Student: How does an antibody grip a largely helical surface where oily leucines and methionines lie beside acidic and basic side chains? That is the problem on this target, an ATPase with chaperone activity from Burkholderiales, or possibly one domain of it.

The target sequence is: MNDSITLPASFVSLYQPEGRTRPELPLREIAERHELCEDMAQMLAEPARALPLALGITEADVLERMHAVAGADDTGLSPAEATWVVRRLAELLGWPDPGA

The starting antibody Fv is: VH: EVQLVESGGGLVQPGGSLRLSCAASGFTLSDHQMNWVRQAPGKGLEWVGEIIYHRNKITTHYAESVKGRFTISRDDSKNSLYLQMNSLKTEDTAVYYCARGGGLGLDYRDDPAYRFPWGQGTTVTVSS VL: DIVMTQTPLSLSVTPGQPASISCKSSQSDWAVVMPLFLNWVLQKPGQSPQRLIYEASYRDSGVPDRFSGSGSGTDFTLKISRVEAEDVGVYYCMQLLGGLTFGQGTKLEIK

Tutor: It has to cover nonpolar surface without burying charges that have no partner. Every structure and binding outcome here comes from computation, not measurement. HC and LC mark the binder's heavy and light chains, each numbered sequentially rather than by an antibody scheme.

Student: What do HC G103L, L106S and R109A, all in CDR-H3, do to binding strength?

Tutor: Predicted binding strength decreases. Neither this design nor the start has a reliable placement on the target, so contacts cannot say which mutation matters.

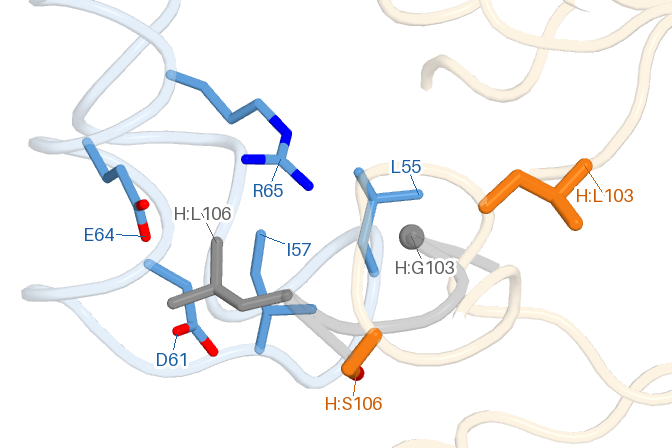
HC G103L and L106S with target Leu55, Ile57, Asp61, Glu64 and Arg65; in close-ups, old side chains are gray, new ones orange and target residues blue. In every panel, a dashed line is a polar contact in that particular model; some don't hold up in repeat predictions, and the text doesn't count them.

Student: How do HC G103S and Y108L, with LC L36P in CDR-L1, change affinity?

Tutor: They probably lower it, by the prediction. An aromatic ring goes and a proline restricts the backbone, but the pose is too uncertain to blame either.

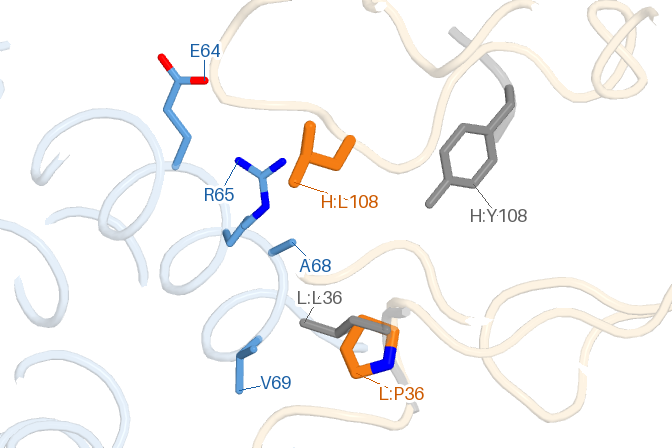
LC L36P and HC Y108L with target Glu64, Arg65, Ala68 and Val69, the old binder laid onto the new pose.

Student: With HC G103R alone, does binding go down?

Tutor: No, it is predicted to stay about level. A long, positive side chain replaces glycine to little effect, with no trustworthy contacts to interpret. The start remains the current lead.

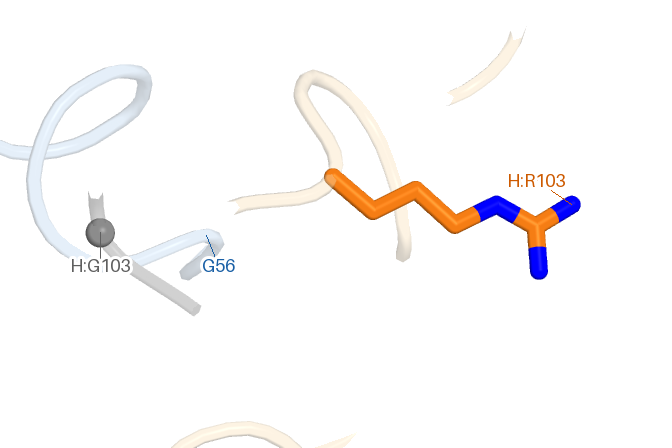
HC G103R with target Gly56, the old binder laid onto the new pose.

Student: Which binds more tightly, the current lead or a design with HC Q33W, L106K and R109K?

Tutor: The current lead, as modelled. The design adds a bulky ring to CDR-H1 and extra positive charge to CDR-H3, but its placement is unresolved, and so is the cause.

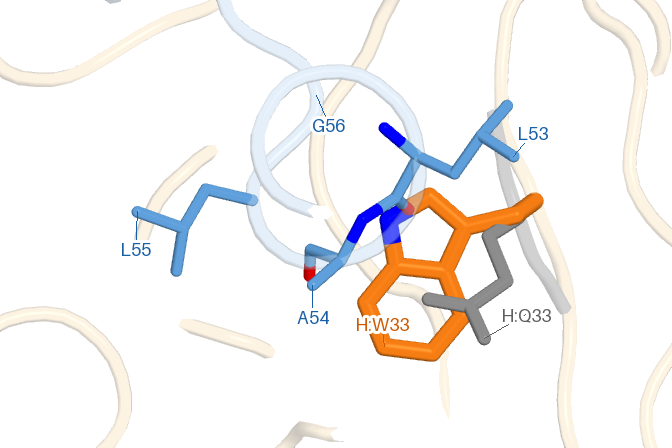
HC Q33W with target Leu53 through Gly56, the old binder laid onto the new pose.

Student: Is LC G98I likely to make the binder stickier?

Tutor: No, it is expected to be less sticky. Branched isoleucine might hinder a CDR-L3 turn that glycine permits, though no dependable pose supports that guess.

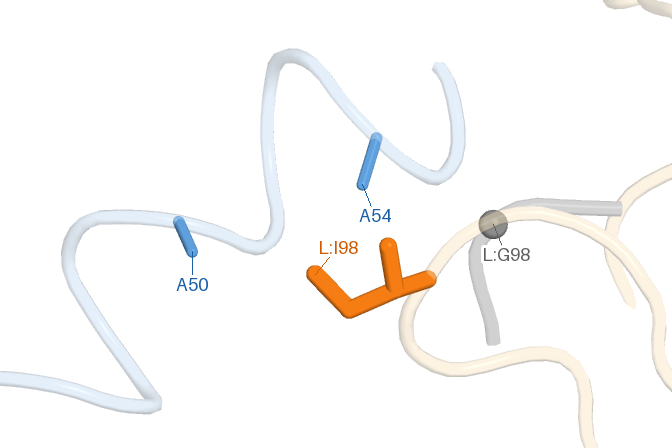
LC G98I with target Ala50 and Ala54.

Student: What is the impact of HC E50D and G102V together with LC L97Y?

Tutor: Computed binding strength decreases, so the start is still the current lead. An acid shortens in CDR-H2, while CDR-H3 and CDR-L3 gain bulk. Again, no reliable contacts explain the result.

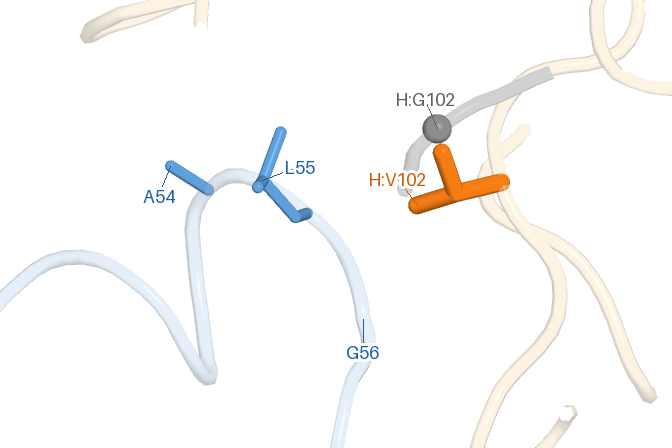
HC G102V with target Ala54, Leu55 and Gly56.

Student: How does HC Q33N change affinity?

Tutor: It probably raises it, according to the prediction, and this design becomes the current lead. With HC Gln33 there is no settled pose; now HC Asn33 in CDR-H1 makes a hydrogen bond to the backbone of target Leu53. Asparagine carries the same amide on a shorter arm, which may position it better for that bond.

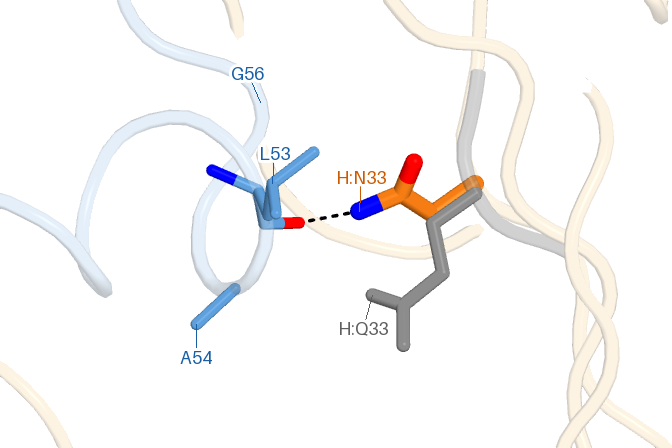
HC Q33N with target Leu53, Ala54 and Gly56, the old binder laid onto the new pose.

Student: After adding HC H54F, HC G102P and LC F37L, does binding fall?

Tutor: No, predicted binding rises, and all three join the current lead. In CDR-H2, HC Phe54 rests against target Leu53, as the histidine does before it. HC Pro102 presses on target Leu55, which glycine only grazes. LC Leu37 keeps the phenylalanine's contact with target Leu51 and trades Ala54 for Leu55.

Elsewhere, HC Gly105 gains a backbone-to-backbone hydrogen bond with target Gly56, HC Asp107 a salt bridge with target Arg65, and LC Val32 a contact with target Leu44. A better nonpolar fit and a stiffer CDR-H3 are plausible reasons, but no single mutation can take the credit.

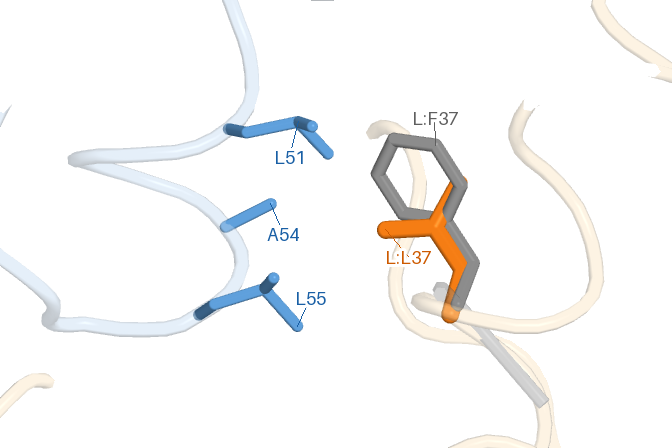
LC F37L with target Leu51, Ala54 and Leu55.

Student: Compare LC V33L with the current lead. Which holds the target more tightly?

Tutor: The current lead, by a large predicted margin. LC Val33 in CDR-L1 sits against target Pro47 and Met66. Leucine keeps both and also reaches Leu44, but LC Leu37 loses target Leu51, and HC Asp107 moves away from target Glu64. Perhaps the longer side chain shifts its neighbours out of place. An extra contact need not mean a better fit.

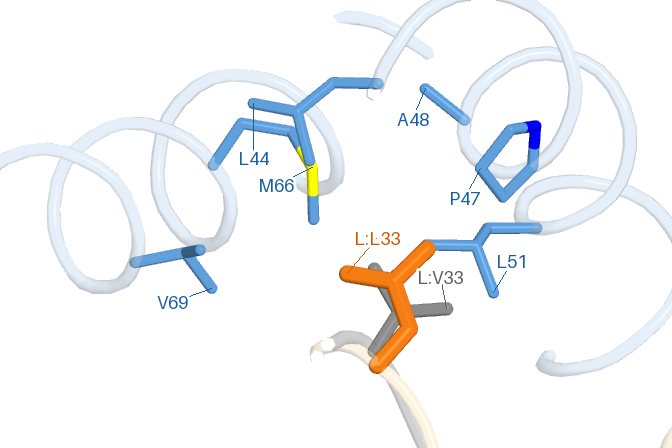
LC V33L with target Leu44, Pro47, Leu51 and Met66.

Student: Are HC G103R and L104S, with LC M34G, likely to make it stickier?

Tutor: No, it is modelled as less sticky. Both HC positions only brush target Gly56, before and after, and LC position 34 has no consistent target contact either way. LC Leu37 again loses target Leu51, so the cost may be indirect, through altered loop shape.

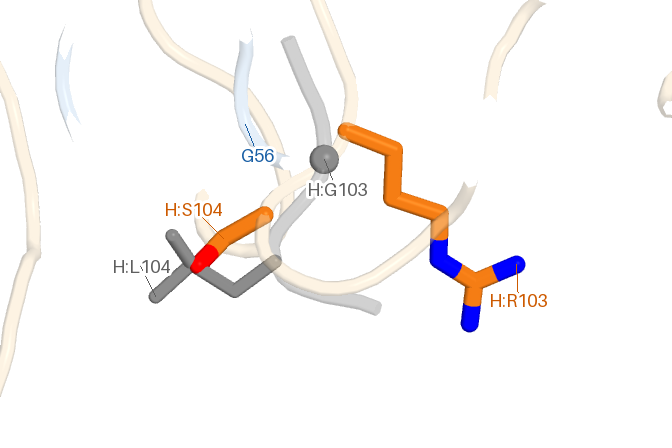
HC G103R and L104S with target Gly56.

Student: What does HC I52A do to binding strength?

Tutor: Predicted strength is about unchanged, and the current lead keeps isoleucine. HC Ile52 in CDR-H2 lies against target Leu53, which alanine hardly reaches, and LC Val32 loses target Leu44 as well. Those contacts appear to be dispensable here.

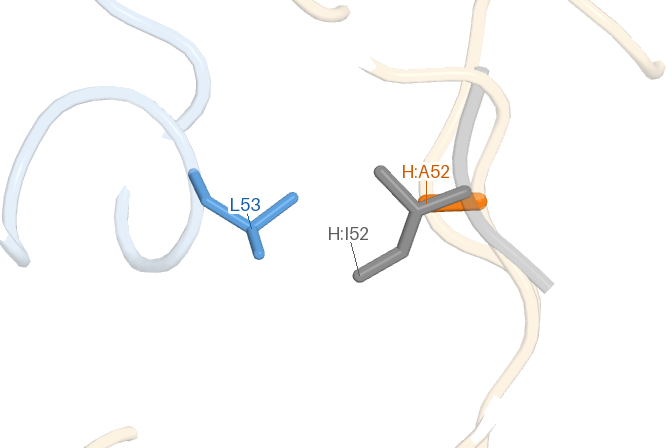
HC I52A with target Leu53.

Student: How does HC P102L affect affinity?

Tutor: The prediction is that it probably lowers it. HC Pro102 contacts target Leu55, whereas leucine meets Ile57 instead, and the hydrogen bond between HC Gly105 and target Gly56 disappears. HC Arg109 moves away from the like charge of target Arg65, evidently without compensating. Proline's ring may hold CDR-H3 in a shape that lets the backbones pair.

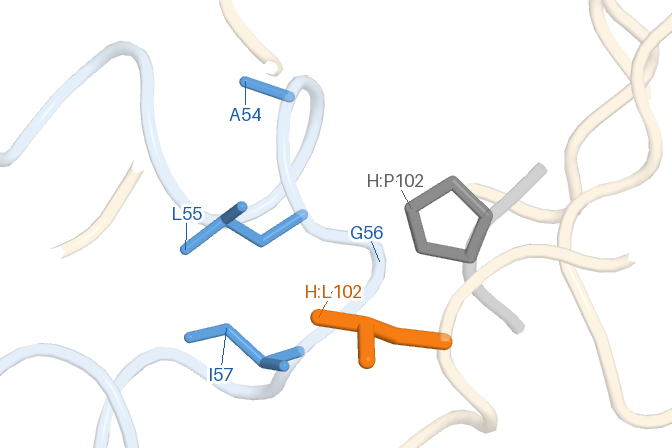
HC P102L with target Ala54 through Ile57.

Student: Does binding drop after LC E55W?

Tutor: Yes, predicted binding drops sharply. LC Glu55 in CDR-L2 forms a salt bridge with target Arg65; with tryptophan, the binder no longer has a credible pose. That suggests the charge pair is an anchor, although the ring's bulk could also contribute.

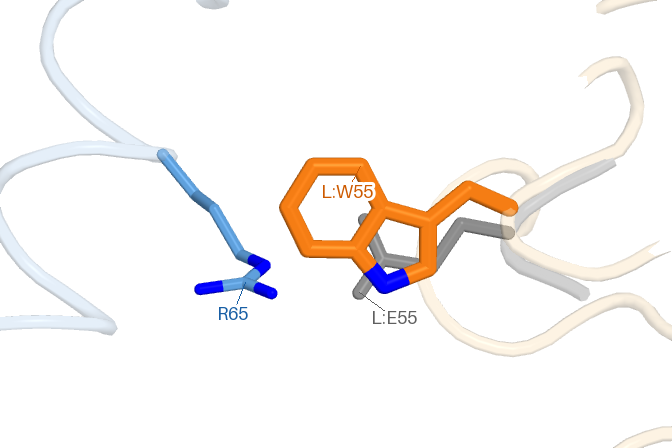
LC E55W with target Arg65, the variant laid onto the earlier design's pose.

Student: Which binds more tightly, the HC D107Y design or the current lead?

Tutor: The current lead is expected to. HC Asp107 bridges to target Arg65 and touches Asp61, despite lying near the negative charges of both Asp61 and Glu64. Tyrosine merely skims target Leu55, Gly56, Ile57 and Asp61, and the backbone bond from HC Gly105 is lost too. Relieving the repulsion seems not to repay those losses.

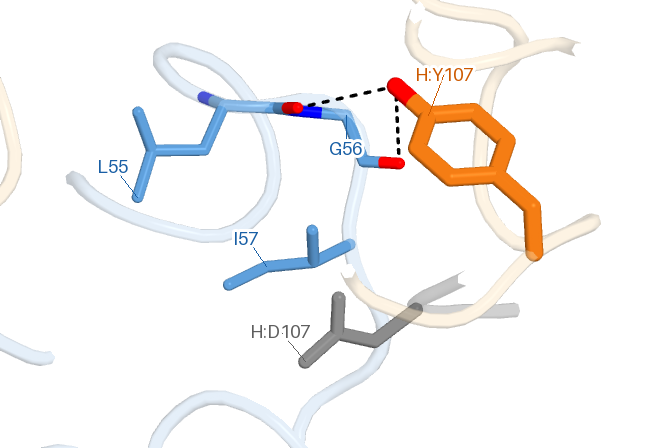
HC D107Y with target Leu55, Gly56 and Ile57, the old binder laid onto the new pose.

Student: Is HC G103Q likely to make the binder stickier?

Tutor: Yes, far stickier in the prediction, and it joins the current lead. Glycine and glutamine alike make only glancing contact with target Gly56, so the contacts do not explain the gain. An effect on loop shape is conceivable, but arginine here makes little difference in the starting design, so simply replacing glycine may not be enough.

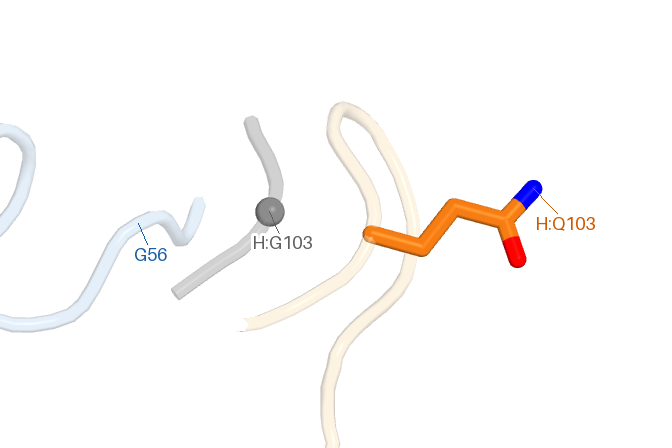
HC G103Q with target Gly56.

Student: Which design comes out best overall?

Tutor: The one carrying HC Q33N, H54F, G102P and G103Q with LC F37L. Its predicted binding is far better than the start's, and its interface is modelled with confidence.

Its sequence is: VH: EVQLVESGGGLVQPGGSLRLSCAASGFTLSDHNMNWVRQAPGKGLEWVGEIIYFRNKITTHYAESVKGRFTISRDDSKNSLYLQMNSLKTEDTAVYYCARGPQLGLDYRDDPAYRFPWGQGTTVTVSS VL: DIVMTQTPLSLSVTPGQPASISCKSSQSDWAVVMPLLLNWVLQKPGQSPQRLIYEASYRDSGVPDRFSGSGSGTDFTLKISRVEAEDVGVYYCMQLLGGLTFGQGTKLEIK

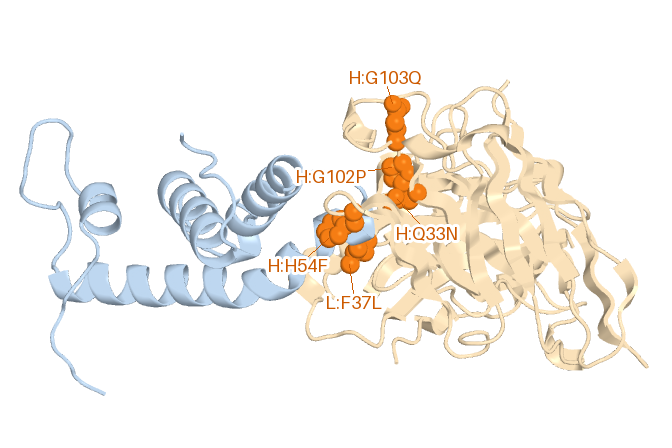
The whole final complex, with the target pale blue, the binder pale orange and side chains that differ from the start as orange spheres.

Student: So what does this target want from a binder?

Tutor: The predictions favor acidic partners for target Arg65, at LC Glu55 and HC Asp107, alongside well-fitted nonpolar contacts. In CDR-L1, LC Trp30 covers target Glu46, Pro47 and Ala50, LC Val32 meets Met43 and Leu44, compact LC Val33 fits against Pro47 and Met66, and LC Leu37 meets Leu51. HC Phe54 covers target Pro52 and Leu53, while HC Tyr108 lies against target Leu55 and Ile57.

They also favor a short amide at HC position 33, proline at HC 102 and, for unclear reasons, glutamine at HC 103, whereas HC 52 tolerates a smaller side chain. They argue against swapping either acid for an aromatic ring, enlarging LC Val33 to leucine, or replacing HC Pro102 with leucine.